Interviewer: The starting design is a 64-residue minibinder: SSEEYERKLREILRQLEALSPELRQAAREDHDAEVEVAGGIRYTARSLFDPFLAFMAIIAVAQL

Its target is an SRPBCC family protein from Cellulomonas: MATPAGPAVSISRTLPLDASDAWALLSDVRNHARWIPMTRIEVRGLPLAAGSKVIATSGPFATRGTPGLQDRMRLDRLEPPTAQAAGVAVFTKVGPLLLGTAEVRVAALGAGTSRATWVEDVHLAGPLPAALTRRVLAPVLAGMVRFALWRVAREVAATR

Computed backbone of the complex, before any changes:
Amino acid sequence: MATPAGPAVSISRTLPLDASDAWALLSDVRNHARWIPMTRIEVRGLPLAAGSKVIATSGPFATRGTPGLQDRMRLDRLEPPTAQAAGVAVFTKVGPLLLGTAEVRVAALGAGTSRATWVEDVHLAGPLPAALTRRVLAPVLAGMVRFALWRVAREVAATR
Amino acid sequence: SSEEYERKLREILRQLEALSPELRQAAREDHDAEVEVAGGIRYTARSLFDPFLAFMAIIAVAQL
Repeated sequence: MATPAGPAVSISRTLPLDASDAWALLSDVRNHARWIPMTRIEVRGLPLAAGSKVIATSGPFATRGTPGLQDRMRLDRLEPPTAQAAGVAVFTKVGPLLLGTAEVRVAALGAGTSRATWVEDVHLAGPLPAALTRRVLAPVLAGMVRFALWRVAREVAATR
Repeated sequence: SSEEYERKLREILRQLEALSPELRQAAREDHDAEVEVAGGIRYTARSLFDPFLAFMAIIAVAQL
């Protein structure tokens, strides 16, 4: 598959949290269920670490435990922020339908402020060309992530 | 059953009706997020939320 310059979807937002607080909020994937509509998140391998398995299930009754569209992932990197480097969490999507990667980064911006970046680079398994499905999915995932990060910012503002 | 199908459909519509105004609020409030999509295409919040909402509706109905 030809990879264009840069990720398929990358959305960044400044948060009024220092990097360690933003990292604690965003790197715990179980919190993502509050920000992504109609989605539940199940984790195997707690505490979260490289090797942990994550399943996000989306559908109209998914929050009640029903079947839905599964985004099955393995956590490959979970590296908290330092003064010199952004925190990074990298998930590999392992199918059966959704393939690719997701990534969350948190960088310090100064006292009480950080920059969160959420990357989705996703294509579908199956007979359709991966590059085509990647391009069709990109606006959908960008909308999801932008909305999720807006919900994060709203939640942060409400808890101050 | 027909009654179960109708109940599920009403719940889907309720969830989509609740989601749509929140997405519109997000579109009004979120002018500062930086968005980059492969191929360098720039999107507005509204141009992204409409396809997302449509996708959510499709996956919801497909599961009936």

How does the binder sit?

Designer: Every structure and binding effect here comes from computational prediction, not laboratory measurement. The binder's two helices cover a largely hydrophobic target surface that includes Pro37, Met38, Pro60, Phe61, Phe147 and Trp150. A short binder strand pairs with the target's backbone at Ser10 and Ser12, and acidic binder residues form salt bridges with target arginines.

Interviewer: Is a variant with Asp30 to Tyr and Phe55 to Trp worth synthesizing for tighter binding?

Designer: No, it is predicted to bind far worse. In the baseline, Asp30 forms salt bridges with target Arg13 and Arg146, and Phe55 rests against target Leu69 and Val140. The variant cannot be placed reliably. Lost charge pairing or added bulk could be responsible.

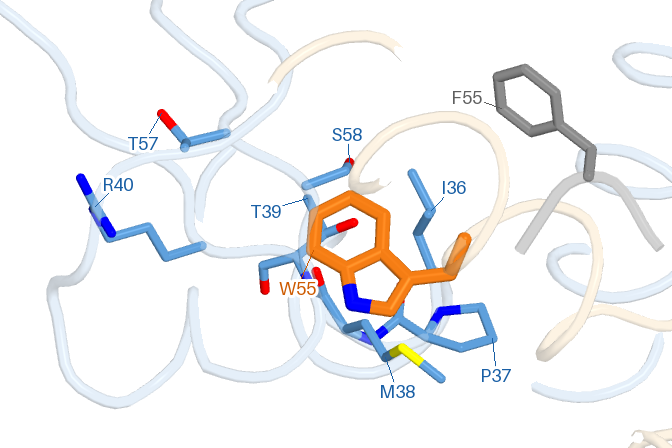
Phe55 to Trp, overlaid on the earlier pose near target Pro37, Met38 and Ser58, with the old side chain gray, the new orange and target residues blue. In every panel, a dashed line is a polar contact in that particular model; the text counts only contacts that most of the models share.

Interviewer: Is binding preserved with Leu19 to Val and Ala26 to Gly?

Designer: No, predicted binding is greatly reduced. Both original residues touch target Phe147, with Leu19 also reaching target Pro37 and Ala26 target Trp150. The new arrangement is uncertain. Both replacements remove carbon and favor helices less, so either could undermine this patch.

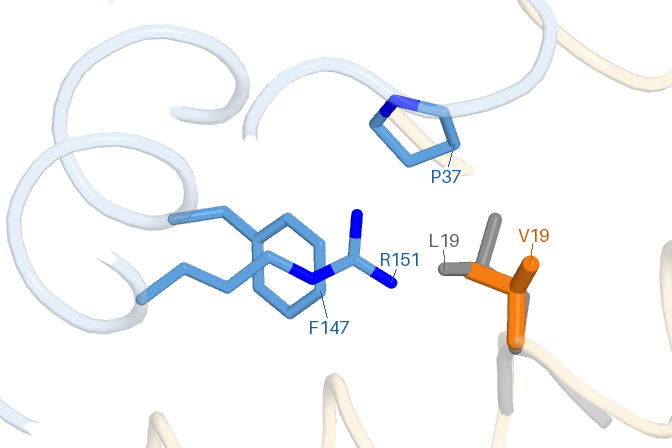
Leu19 to Val, with target Pro37, Phe147 and Arg151.

Interviewer: Do Glu29 to Asn and Gln63 to His make a weaker binder?

Designer: Yes, weaker in the prediction. The shorter Asn29 loses a hydrogen bond to target Trp150 and only grazes it, though binder Asp30 now meets that ring. His63 trades a hydrogen bond to target Ser58's backbone for contact with target Gly68 and Leu69. Either lost bond may matter.

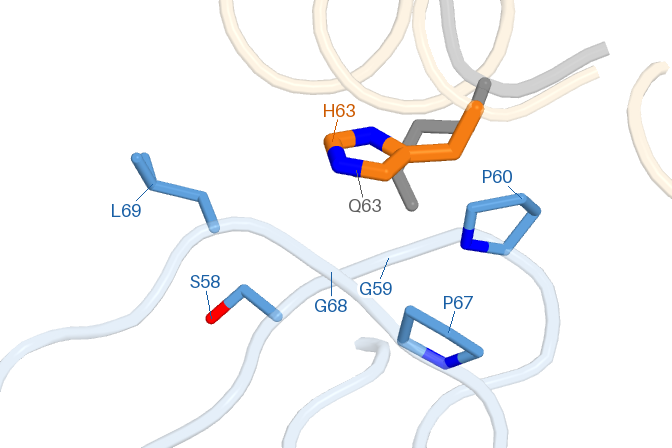
Gln63 to His, with target Ser58, Gly68 and Leu69.

Interviewer: Is Glu22 to Lys an upgrade?

Designer: More of a predicted sidegrade, so it isn't kept. Lysine still touches target Phe147 but gives up target Trp150 and the salt bridges to Arg151 and Arg154, suggesting those bridges add little overall.

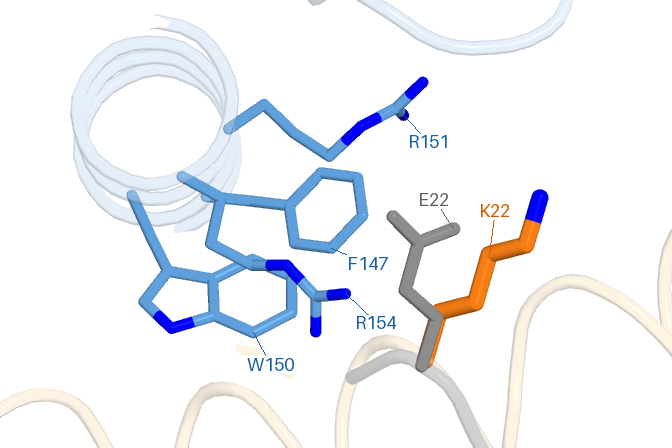
Glu22 to Lys, with target Phe147, Trp150, Arg151 and Arg154.

Interviewer: Is binding lost with Leu19 to Met?

Designer: Modelled binding declines. Leucine touches both Pro37 and Phe147 on the target, while methionine keeps only Pro37. Leucine's branched shape probably fills this space better.

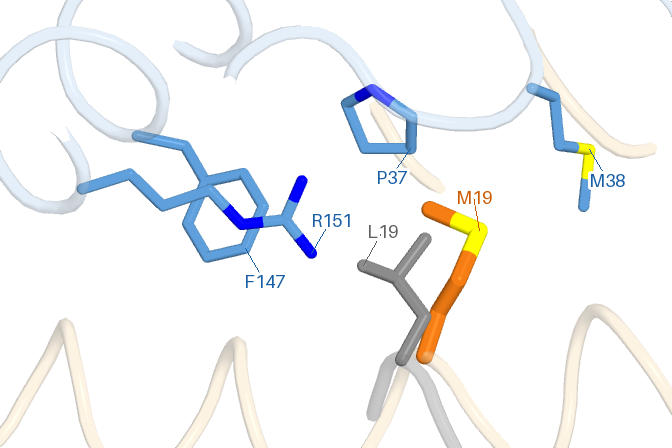
Leu19 to Met, with target Pro37, Met38 and Phe147.

Interviewer: Might the Glu36 to Thr variant bind more poorly?

Designer: No, similar binding is expected, and the baseline stays. The backbone hydrogen bond to target Ser10 survives. Binder Arg14 is no longer near the like-charged target Arg64, while packing elsewhere shows both gains and losses.

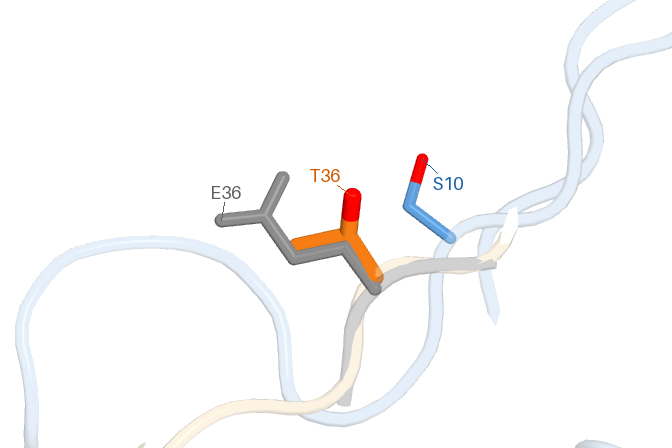
Glu36 to Thr, with target Ser10.

Interviewer: Is Glu36 to Ser worth making?

Designer: Likely so: predicted binding improves, and this becomes the baseline. Serine keeps the backbone bond to target Ser10, binder Arg14 parts from target Arg64, and binder Glu29 stops leaning on target Trp150. Threonine does all that too, so the contacts don't explain serine's advantage.

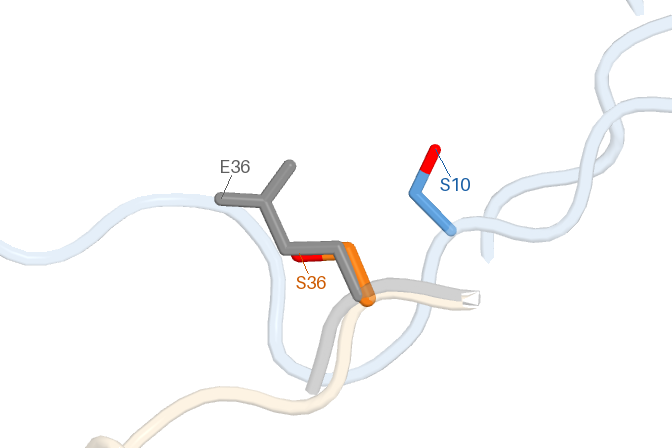
Glu36 to Ser, with target Ser10.

Interviewer: Does binding hold up with Leu9 to Lys and Ile41 to Gly?

Designer: It is predicted to hold and improve, so both join the baseline. Position 9 has no steady target contact either way, and glycine removes a glancing touch on target Arg135. Binder Asp30 gains contact with target Trp150, while binder Gln63 lets go of target Ser58 and Gly68. None of this clearly explains the gain, and neither replacement can be credited alone.

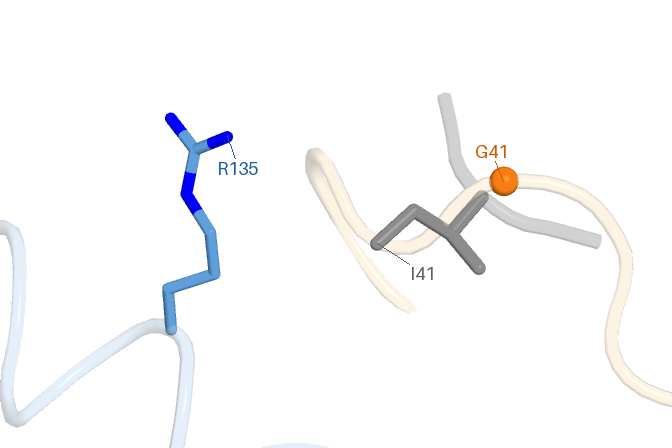
Ile41 to Gly, with target Arg135.

Interviewer: Does Val61 to Leu weaken the binder?

Designer: Not weaker, just equivalent as computed, so valine stays. Neither side chain at this second-helix position steadily touches the target.

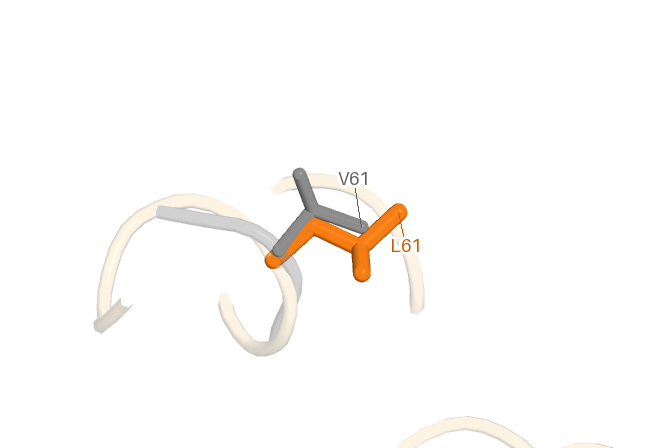
Val61 to Leu, with no target residue close enough to draw.

Interviewer: Would Ala45 to Leu be an upgrade?

Designer: No, a predicted downgrade. Alanine, on the second helix, only brushes target Arg146, whereas leucine presses against it and adds a hydrogen bond involving backbone. The bulk may disturb an arginine that other binder residues already engage.

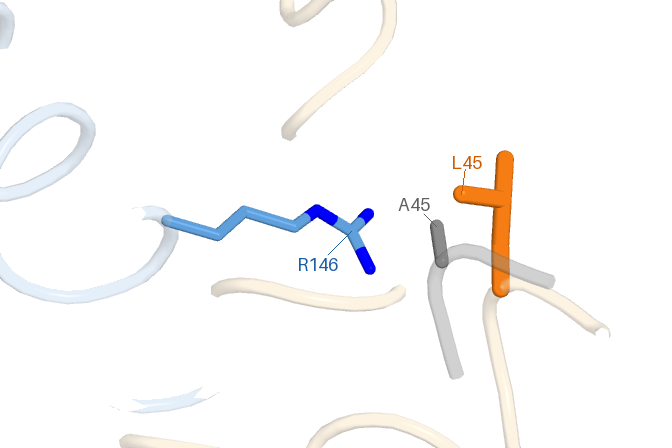
Ala45 to Leu, with target Arg146.

Interviewer: Does Glu22 to Tyr cost any binding?

Designer: Yes, predicted binding declines. Tyrosine keeps target Phe147 and Trp150 but loses the Arg151 salt bridge, and binder Leu16 loses target Met38. Since lysine gives up that bridge without penalty, the bulky ring shifting the first helix is a likelier cause.

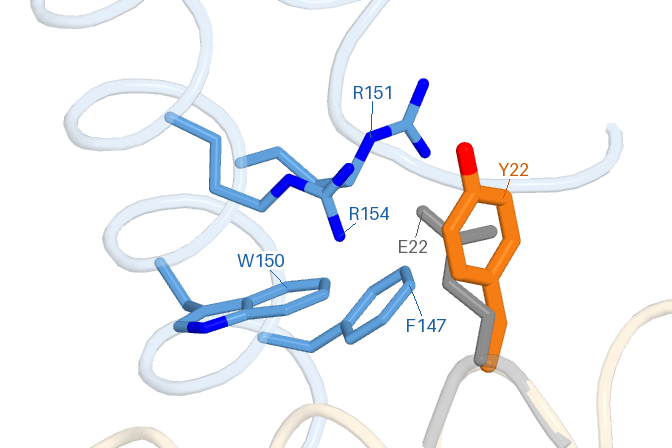
Glu22 to Tyr, with target Phe147, Trp150 and Arg151.

Interviewer: Should I expect poorer binding from Glu34 to Leu?

Designer: Yes, far poorer binding is expected. Glutamate makes a backbone bond with target Ser12 and a salt bridge with target Arg115. Leucine holds neither, and binder Ser36 also loses its bond to target Ser10. The charge pair may keep the strands aligned.

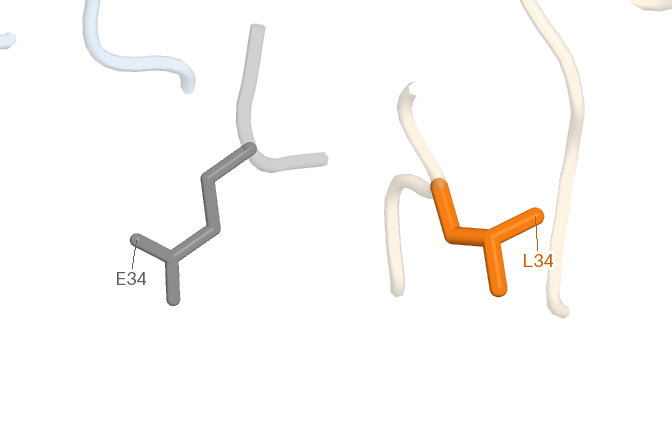
Glu34 to Leu, with the old binder overlaid on the new pose and no target residue close enough to draw.

Interviewer: Is Glu34 to Asp worth synthesizing for tighter binding?

Designer: Probably not; predicted binding looks unchanged, and glutamate stays. Aspartate keeps both links to target Ser12 and Arg115, suggesting that charge matters more here than length.

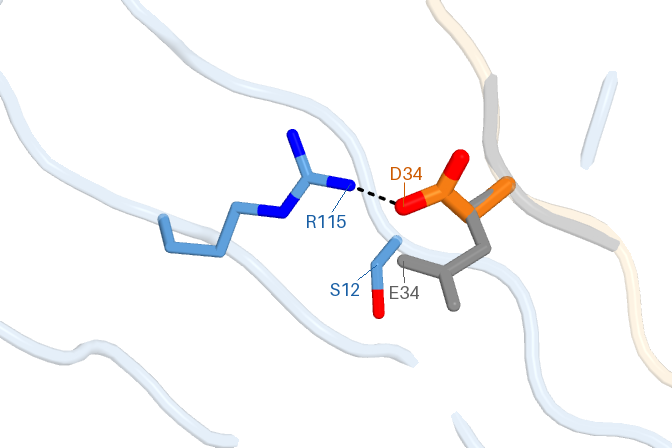
Glu34 to Asp, with target Ser12 and Arg115.

Interviewer: Is binding preserved with Gln25 to His?

Designer: Yes, essentially preserved in the prediction, leaving the baseline as it is. Either side chain reaches from the first helix to lie against target Trp150.

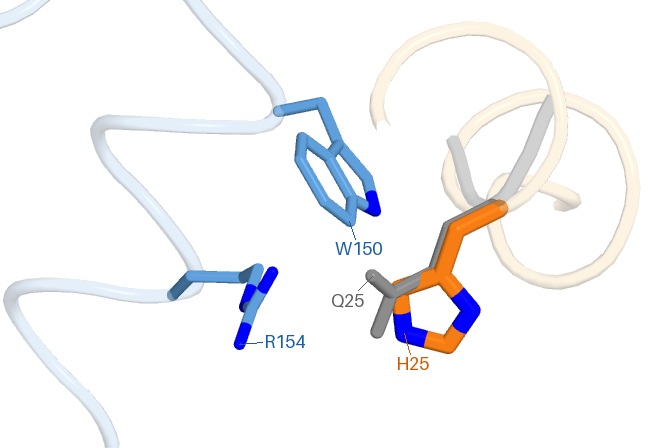
Gln25 to His, with target Trp150 and Arg154.

Interviewer: Does Arg42 to Gly make this a weaker binder?

Designer: No, it is modelled as equivalent and isn't carried forward. This loop position has no lasting target contact with either residue.

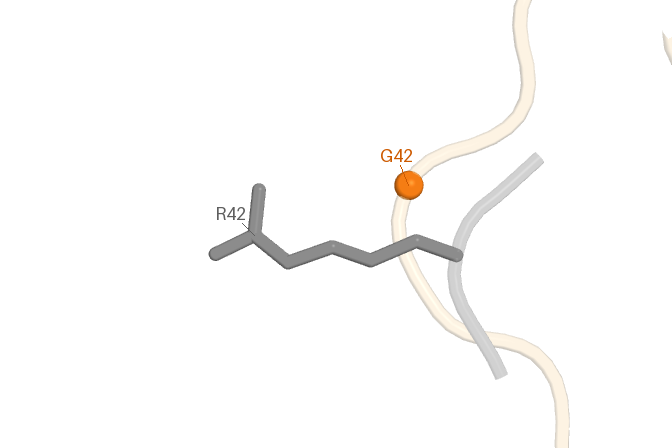
Arg42 to Gly, with no target residue close enough to draw.

Interviewer: Is Pro51 to Arg an upgrade?

Designer: Yes, a predicted upgrade, and the new baseline. Both residues touch target Pro139, and binder Val37 now joins in. Proline lacks the backbone hydrogen used in helical bonding, so arginine may let the second helix settle better.

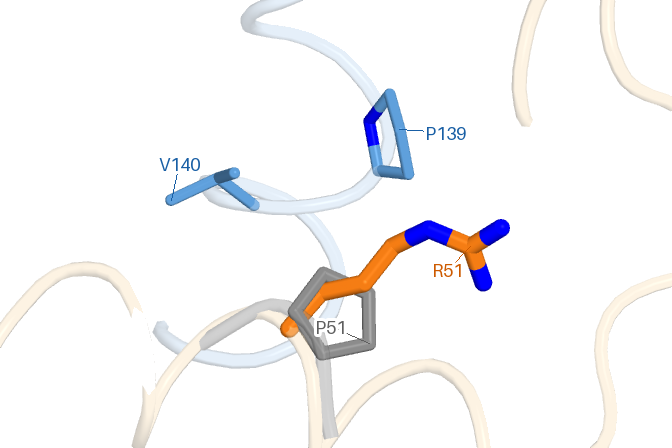
Pro51 to Arg, with target Pro139 and Val140.

Interviewer: Is binding lost with Ala33 to Arg and Ala60 to Leu?

Designer: Yes, computed binding falls sharply. Arg33 swaps packing against target Arg146 for a hydrogen bond involving backbone. Leu60 extends alanine's contact with target Pro60 to Met38 and Gly59. Meanwhile, binder Glu34 loses its bond to target Ser12, and binder Ile12 and Phe55 lose target Phe61 and Leu69, respectively. Charge repulsion, crowding or both may be displacing the binder.

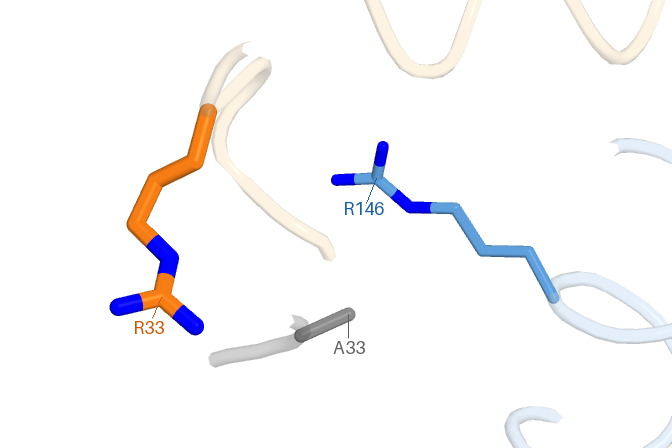
Ala33 to Arg beside target Arg146, with the old binder overlaid on the new pose.

Interviewer: Might the Ile59 to Tyr variant bind more poorly?

Designer: No, binding is expected to be similar, so isoleucine stays. From the second helix, tyrosine keeps contact with target Leu69, hydrogen-bonds to its backbone and reaches target Gly59 and Pro60. The extra contacts bring no evident benefit.

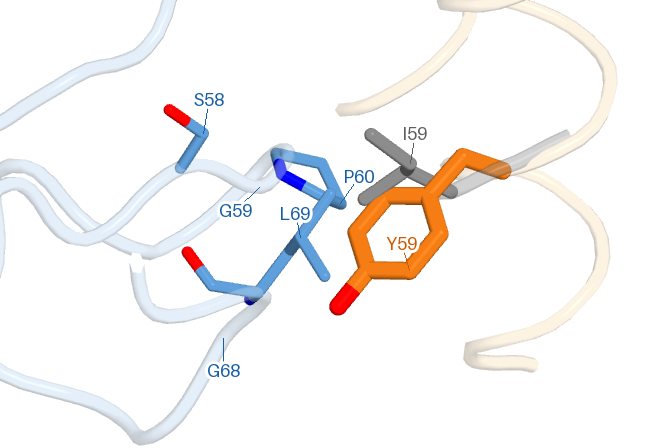
Ile59 to Tyr, with target Gly59, Pro60 and Leu69.

Interviewer: Which design comes out best?

Designer: The one carrying Leu9 to Lys, Glu36 to Ser, Ile41 to Gly and Pro51 to Arg, which is predicted to bind far better than the start: SSEEYERKKREILRQLEALSPELRQAAREDHDAEVSVAGGGRYTARSLFDRFLAFMAIIAVAQL

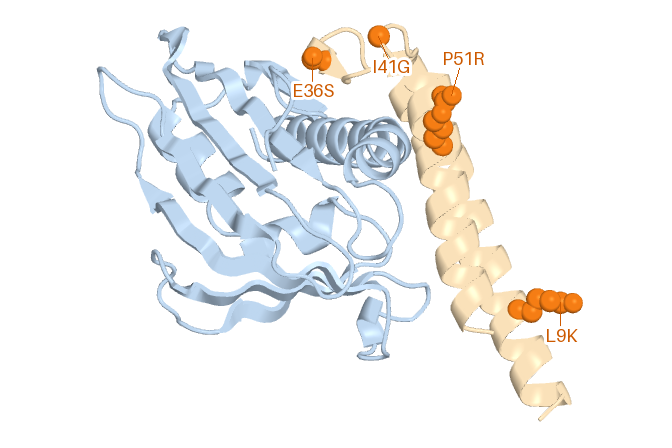
The final complex, with the target pale blue, the binder pale orange and side chains that differ from the start as orange spheres.

Interviewer: What does this target want from a binder?

Designer: The predictions favor a closely fitted hydrophobic face. Binder Leu19, Leu23, Ala26 and Phe49 surround target Phe147, with leucine preferred over methionine at 19. Binder Phe52, Phe55 and Met56 extend that face. They also favor a paired binder strand with an acid at 34 facing target Arg115 and serine at 36, plus arginine over proline at helical position 51. Binder Asp30 beside the target's arginines looks worth keeping, as do Lys9 and Gly41, though that evidence comes from paired replacements.

On the binder, they argue against leucine at 34 or 45, tyrosine at 22, and enlarging Ala33 and Ala60 together. Added contacts alone don't improve predicted binding, and the gains come where the strand pairing and hydrophobic face stay intact.